# Side-chain swaps in a minibinder designed against ExbD

The target was the biopolymer transporter ExbD from Actinomycetota, possibly a single domain of it.

Target sequence: MPERYDLRAMQYGPDPMMFFEDTFNRISAELNPGQEATVVVNPEKMNEPVAQIANLAEASGLSVIMVRETASDEAVIEVKKRAA

Starting binder sequence: MLNMTEEEFSKTELGQRVRKRLAQLLDFVYKSLKLGNLKLTEEEIDSILDRALRELVEEAKGVSEEEIRENISEYVNAMRERFEEILRELAQ

Predicted complex (target, then binder):
Amino acid sequence: MPERYDLRAMQYGPDPMMFFEDTFNRISAELNPGQEATVVVNPEKMNEPVAQIANLAEASGLSVIMVRETASDEAVIEVKKRAA
Amino acid sequence: MLNMTEEEFSKTELGQRVRKRLAQLLDFVYKSLKLGNLKLTEEEIDSILDRALRELVEEAKGVSEEEIRENISEYVNAMRERFEEILRELAQ
């Protein structure tokens, strides 16, 4: 089953790009190559578009499978750790 | 209080982080607009970023560096529409 990282309750700080850069790096380190994960974020806690946040996963070795904004306070980013 | 020129600010750690965020935003806006005939050189990108940083510094005149650091996302994302304007102009 894909891992699930629900980040809606977390504090993103004054620079959400930095928070998500760090967070995607940690997620990538925890996943095995080829493993999928679902990352849930709250778009109301940041000024950045969810798609911009999702692009940070690519830099951490995670391919973005899908981005869905399901509610004003909920967006789902599906990722897969790239093979070595 | 922020009383630096853009050139001076760009040399500080905060100015470098702000510029990085502006570059990330510019890249996002560029890709989002899908202006297929528009190709930007590194020099043009740097020019756009220098301009944006200068405008940010002017808007932030009299604002403390701590206020900018604590609200970096807000200051950077105020430039989103400006980047759209600039890119659409260049695509004409």

All structures and effects on binding were computed, and none was tested by experiment.

## Step 1

Arg17→Ala/Asn71→Val/Arg80→Leu in the binder was computed to be strongly unfavorable against the starting design, and was dropped. The variant had no reliable placement on the target. Arg80, in helix 4, had hydrogen-bonded to the backbone of target Asn47 and packed against Pro49, while Arg17 and Asn71 had only grazed the target. Leucine cannot make that side-chain bond, which may have contributed.

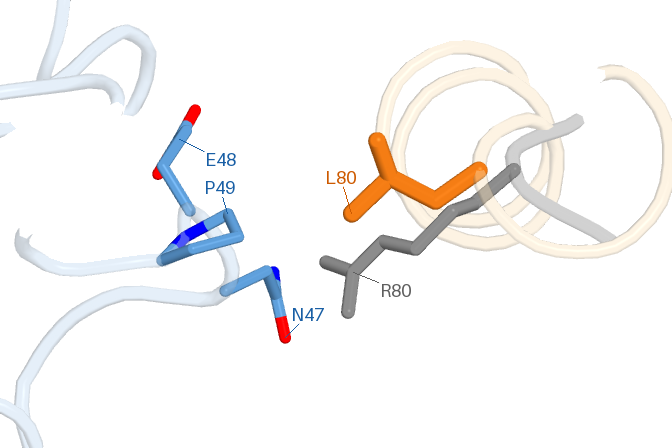
Arg80→Leu overlaid on the earlier pose near target Asn47, Glu48 and Pro49, with the old side chain gray, the new one orange and target residues blue. In every panel, a dashed line is a polar contact in that particular model; the text counts only contacts that most of the models share.

## Step 2

Glu6→Tyr/Leu25→Ala was predicted to improve binding and became the running best. Binder position 6, in helix 1, had no lasting target contact, and position 25, in helix 2, only brushed target Gln52 before and after. These contacts did not explain the gain.

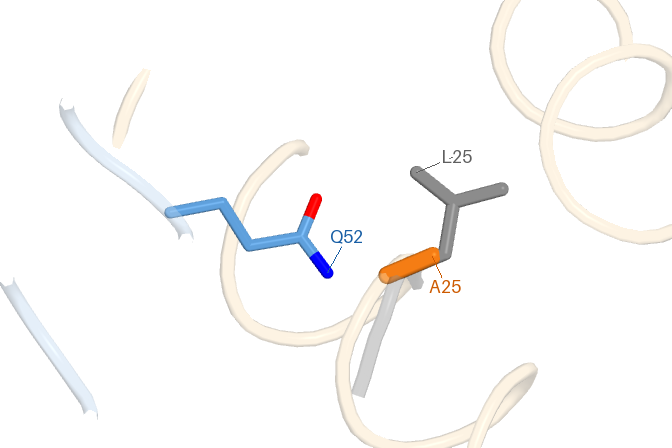
Leu25→Ala beside target Gln52.

## Step 3

Phe28→Asn/Ser73→Leu made the binder far less likely to bind, by the model, and was discarded. No dependable pose emerged. Phe28, in helix 2, had lain against target Pro49, Ala51 and Gln52, and Ser73, in helix 4, had hydrogen-bonded to target Glu48. The swaps removed both a broad nonpolar face and a small hydrogen-bond donor, and either loss could have mattered.

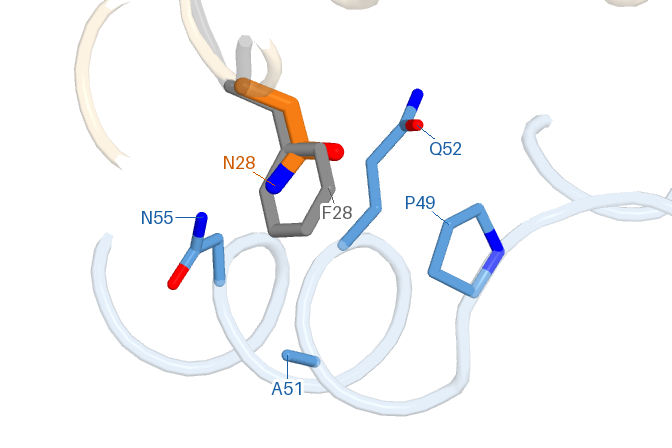
Phe28→Asn overlaid on the earlier pose near target Pro49, Ala51, Gln52 and Asn55.

## Step 4

Asn71→Met/Met79→Lys was computed to be favorable and was carried forward. Neither new helix 4 side chain held a target contact, although Asn71 had grazed target Pro14. Neighboring binder Glu70 now packed against that proline, so any benefit was probably indirect.

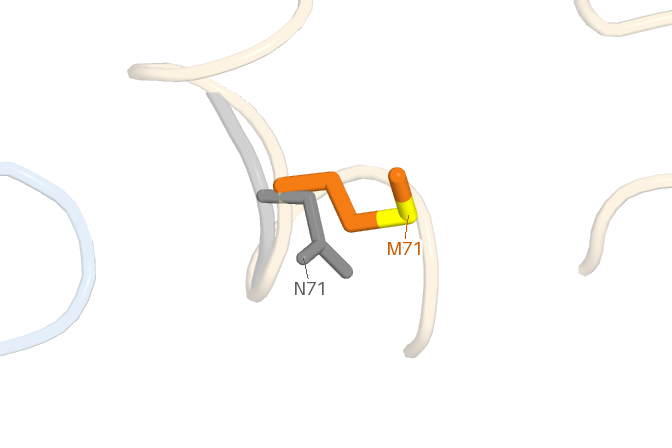
Asn71→Met, with no target residue close enough to be drawn.

## Step 5

With Val18→Ile/Val63→Lys/Ile72→Leu, the design was more likely to bind, by the model, and became the running best. Leu72, in helix 4, packed against target Asp15, where isoleucine had only skimmed Pro14. Binder positions 18 and 63 remained without steady contacts. Meanwhile, binder Lys20 lost a salt bridge to target Glu21, and binder Glu70 lost its packing on Pro14. The fit of Leu72 may have helped, but its effect was not isolated.

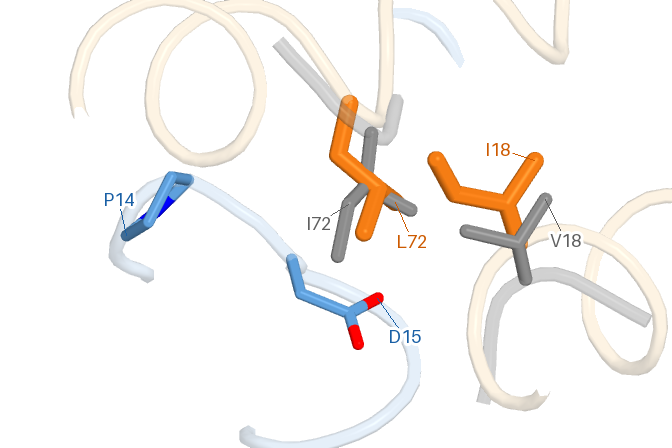
Ile72→Leu and Val18→Ile, shown with target Pro14 and Asp15.

## Step 6

Gln24→Glu/Phe28→Ile was predicted to impair binding severely and was rejected. The model could not place the variant with confidence. Gln24, in helix 2, had packed against target Met17 and hydrogen-bonded to Glu21. Glutamate would replace that donor with a negative charge beside the target's own, while isoleucine lacks the flat ring that had covered target Pro49, Ala51 and Gln52.

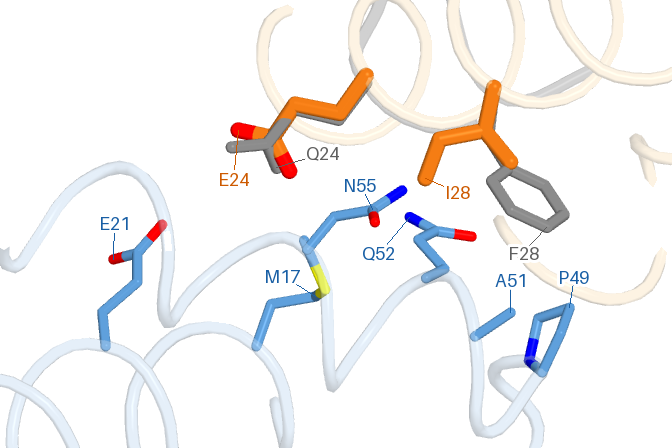
Phe28→Ile and Gln24→Glu overlaid on the earlier pose near target Met17, Glu21, Pro49, Ala51 and Gln52.

## Step 7

Arg17→Phe/Phe28→Tyr/Arg69→Pro was computed to be highly unfavorable, and the running best stood. The pose became uncertain. Of the replaced residues, only Phe28 had packed firmly; Arg17 had brushed target Asp15 and Met18, and Arg69 had brushed Pro14. The added hydroxyl may have suited the Phe28 site poorly, but proline could also have disturbed helix 4.

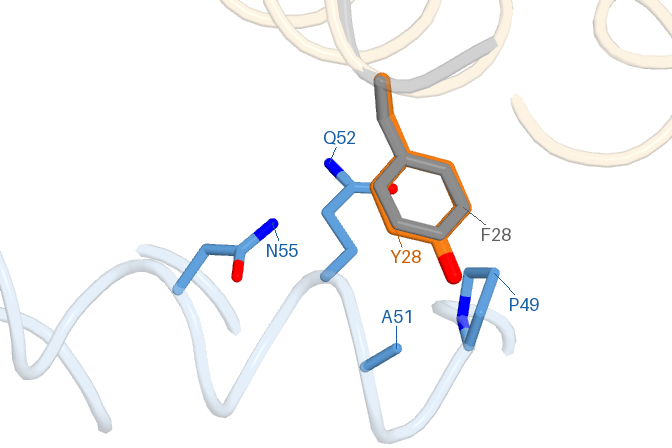
Phe28→Tyr overlaid on the earlier pose near target Pro49, Ala51, Gln52 and Asn55.

## Step 8

Phe28→Tyr/Glu70→Gln/Asn77→His left the design much less likely to bind, by the model, and was not kept. Again there was no trustworthy pose. Asn77, in helix 4, had packed against target Asn47 and Glu48 and hydrogen-bonded to the latter, an arrangement that a bulkier histidine might not fit. Glu70 had only skimmed target Pro14. A further setback involving Tyr28 cast suspicion on that swap without isolating it.

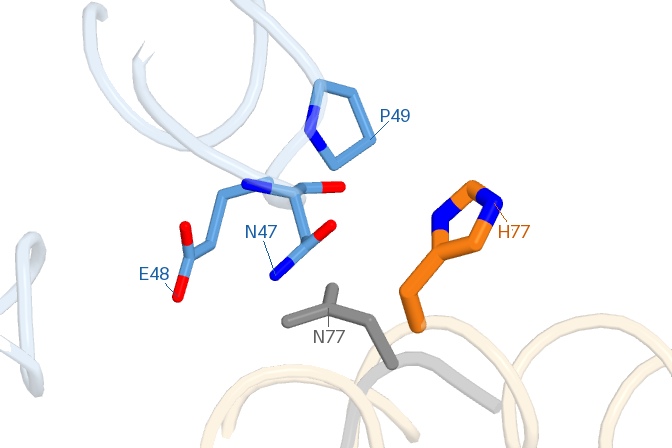
Asn77→His overlaid on the earlier pose near target Asn47, Glu48 and Pro49.

## Step 9

A large impairment of binding was predicted for Arg17→Leu/Glu74→Gly/Arg80→Val, which was dropped. The binder adopted a different pose, with Leu17 against target Ala71 and Ser72, away from Asp15 and Met18. Val80 only grazed target Pro49 and Gln52, where arginine had packed against Pro49, and Gly74 lost glutamate's faint contact with target Asn47. Removing the arginines may have weakened the preference for the original, acidic site.

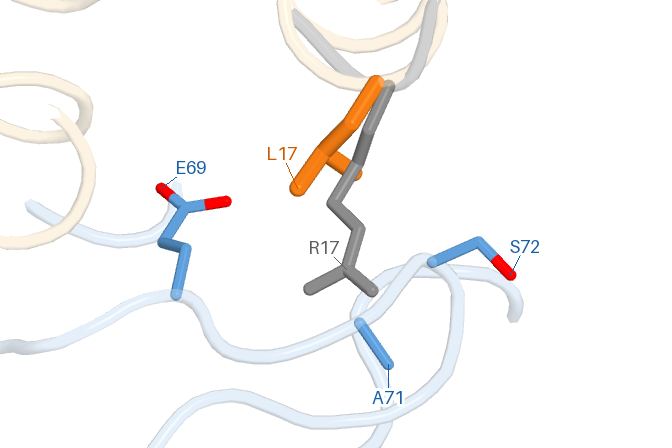
Arg17→Leu near target Glu69, Ala71 and Ser72, with the old binder overlaid on the variant's pose.

## Step 10

Leu22→Phe/Val29→Leu/Arg51→Glu was predicted to improve binding and became the running best. None of these positions, in helices 2 and 3, held a target contact before or after. Binder Asn77 lost its contacts with target Glu48, and binder Arg80 stopped packing on Pro49. In this design, Arg80 hydrogen-bonded to target Gln52 and binder Arg17 formed a salt bridge with target Asp15. Altered packing within the binder was a possible, unconfirmed explanation for the gain.

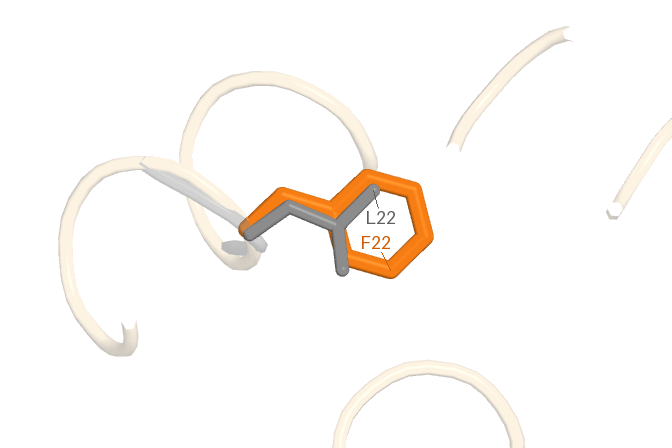
Leu22→Phe, with no target residue near enough to be shown.

## Step 11

Arg17→Gln/Arg21→Asp/Phe28→Leu was computed to be very unfavorable and was discarded. No reliable complex was obtained. Arg21, in helix 2, had packed against target Asp15 and Met17 and formed salt bridges with Asp15 and Glu21. Aspartate there would probably repel those acids. The variant also gave up the charge with which Arg17 paired with Asp15, along with the Phe28 ring.

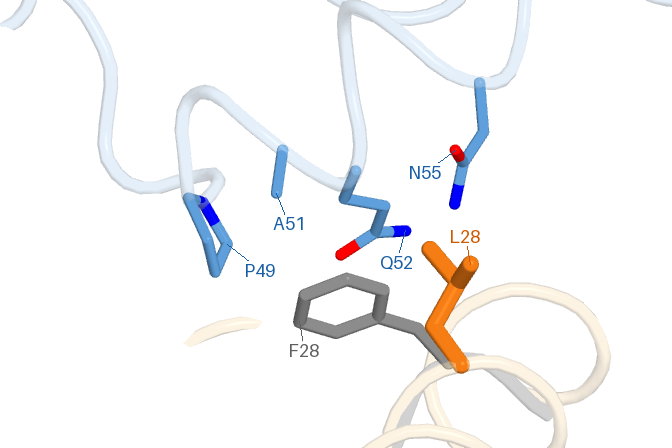
Phe28→Leu overlaid on the earlier pose near target Pro49, Ala51, Gln52 and Asn55.

## Step 12

By the model, Gln24→Trp/Arg69→Met was far less likely to bind, so the running best was retained. The variant found no convincing pose. Gln24 had rested against target Met17, whereas Arg69 had only grazed Pro14. Tryptophan may have been too bulky for the space that glutamine filled.

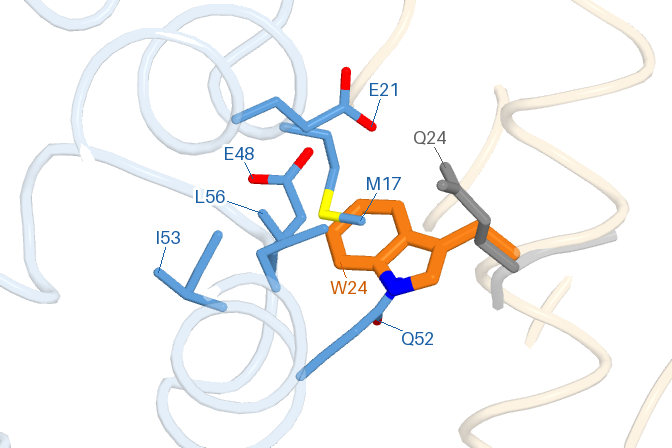
Gln24→Trp overlaid on the earlier pose near target Met17, Glu21, Gln52 and Leu56.

## Step 13

Arg17→Asp/Gln24→Phe/Glu70→Lys was predicted to impair binding greatly and was set aside. The pose shifted, and Phe24 packed against target Glu30 instead of Met17. Neither Asp17 nor Lys70 held a target contact. Reversing the charge at binder position 17 plausibly turned attraction to target Asp15 into repulsion, although the ring at position 24 may also have displaced the binder.

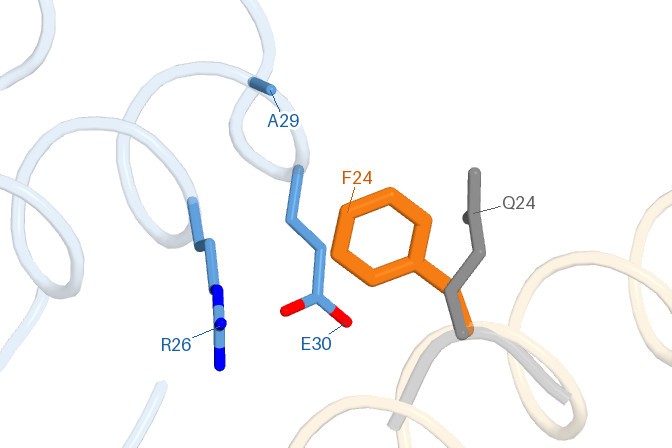
Arg17's helix neighbor swap Gln24→Phe near target Arg26, Ala29 and Glu30, with the old binder overlaid on the variant's pose.

## Step 14

Leu2→Ile/Ala23→Lys/Leu72→Ile was computed to be roughly neutral and was not carried forward. Binder positions 2 and 23 had no steady target contact, and Ile72 packed against target Asp15 as leucine had. Either aliphatic residue thus appeared acceptable, which weakened the case that Leu72 alone explained step 5.

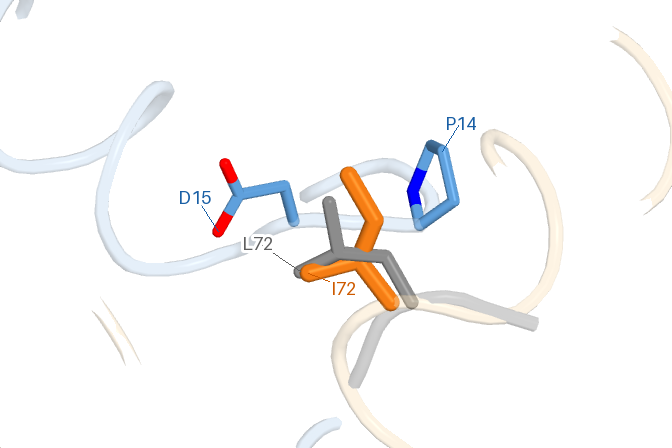
Leu72→Ile beside target Pro14 and Asp15.

## Step 15

Gln24→Tyr/Leu72→Lys was computed to be strongly unfavorable and was rejected. Its placement was unreliable, and the swaps replaced the residues that had packed against target Met17 and Asp15. Lysine might in principle pair with Asp15, but the result suggested that position 72 needed compact nonpolar packing, that position 24 had no room for a ring, or both.

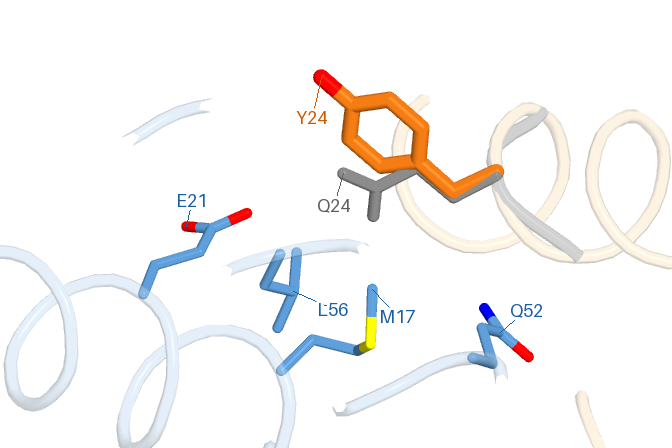
Gln24→Tyr overlaid on the earlier pose near target Met17, Glu21, Gln52 and Leu56.

## Step 16

Arg17→Gln/Ala25→Leu/Glu74→Asp made binding much less likely, by the model, and was dropped. Gln17 kept a hydrogen bond to target Asp15 in place of the salt bridge, and the restored Leu25 still only brushed target Gln52. Asp74 gained a hydrogen bond to target Asn47, but binder Arg80 lost its bond to Gln52. The new bonds apparently did not compensate for the lost arginine contacts, though the return of Leu25 could also have counted.

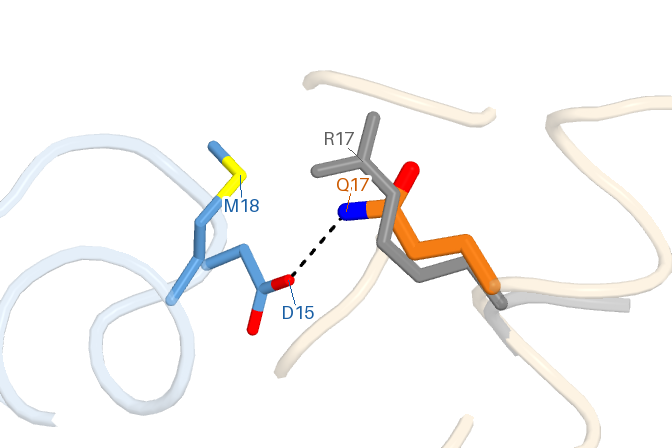
Arg17→Gln beside target Asp15 and Met18.

## Step 17

For Phe28→Trp/Arg69→His/Arg80→Ile, the model predicted sharply impaired binding, and the running best stood. Trp28 still covered target Pro49, Ala51 and Gln52, His69 now packed against target Pro14, and binder Lys20 regained its salt bridge to target Glu21. However, Ile80 only grazed target Gln52, where arginine had hydrogen-bonded, and binder Arg17 lost its salt bridge to target Asp15. As in step 16, the arginine contacts seemed to matter more than those gained.

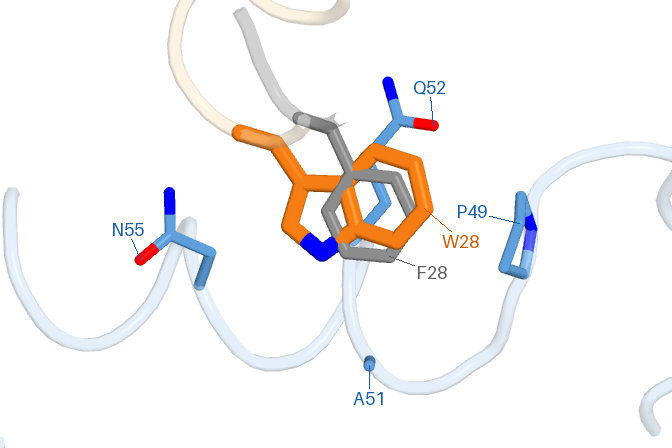
Phe28→Trp beside target Pro49, Ala51, Gln52 and Asn55.

## Step 18

Gln24→Phe/Phe28→Met/Leu72→Tyr was computed to be highly unfavorable and was discarded. The model settled on no credible pose. Larger rings replaced the side chains against target Met17 and Asp15, and a flexible chain replaced the ring against target Pro49, Ala51 and Gln52. Nonpolar surface alone was apparently insufficient without the matching shape.

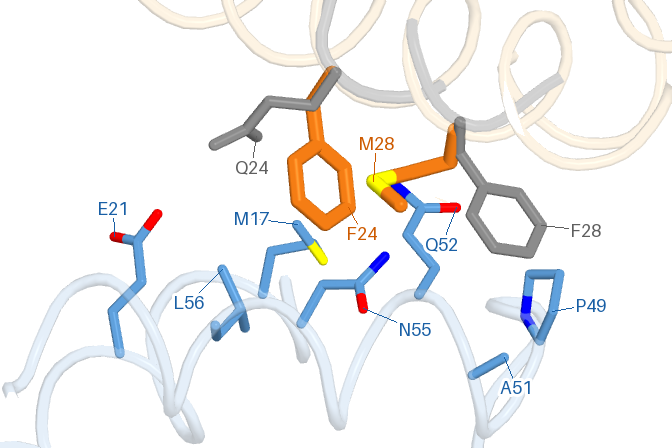
Phe28→Met and Gln24→Phe overlaid on the earlier pose near target Met17, Glu21, Pro49, Ala51 and Gln52.

## Step 19

Lys20→Arg/Arg21→Phe/Arg80→Ile was predicted to impair binding severely and was not kept. The pose was again uncertain. Lys20 had only skimmed target Glu21, and its swap preserved the charge. More probably, the cost lay in Phe21, which could not form salt bridges with target Asp15 and Glu21, or in Ile80, whose side chain could not hydrogen-bond to target Gln52.

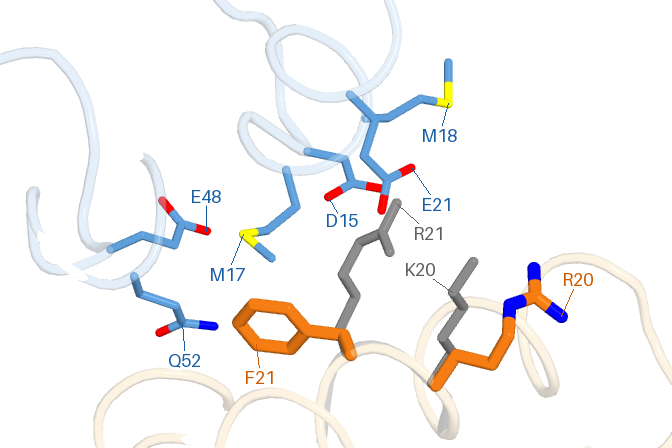
Arg21→Phe and Lys20→Arg overlaid on the earlier pose near target Asp15, Met17, Met18 and Glu21.

## Final design and target preferences

The best design was that of step 10, which combined the swaps of steps 2, 4, 5 and 10. It had a confidently modeled interface and was far more likely to bind than the starting design, by the model.

Final binder sequence: MLNMTYEEFSKTELGQRIRKRFAQALDFLYKSLKLGNLKLTEEEIDSILDEALRELVEEAKGKSEEEIREMLSEYVNAKRERFEEILRELAQ

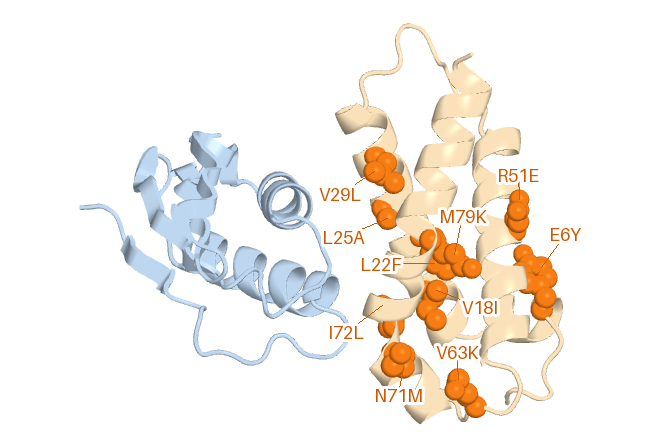
The final complex, with the target pale blue, the binder pale orange and side chains that differ from the start as orange spheres.

The predicted gains came mostly from swaps with little or no target contact, which left the main contacting side chains intact. Because swaps were always grouped, preferences at single positions remained inferences.

On binder helix 2, the predictions favored positive charge facing the target's acids: Arg17 with Asp15, and Arg21 with Asp15 and Glu21. They also favored a slender, neutral Gln24 against target Met17 and the ring of Phe28 on target Pro49, Ala51 and Gln52.

On helix 4, they favored leucine or isoleucine at position 72 against target Asp15. The small, polar Ser73 hydrogen-bonded to target Asn47 and Glu48 and, backbone to backbone, to Pro14. A compact Asn77 packed against target Asn47, and the long donor Arg80 reached target Gln52.

The predictions argued against neutral or acidic replacements for Arg17 and Arg21, acidic or aromatic residues at position 24, and aliphatic residues at position 80. Lysine or tyrosine at position 72, bulkier residues at 73 and 77, and every tested replacement for Phe28, even the aromatic ones, likewise appeared only in designs computed to be strongly unfavorable.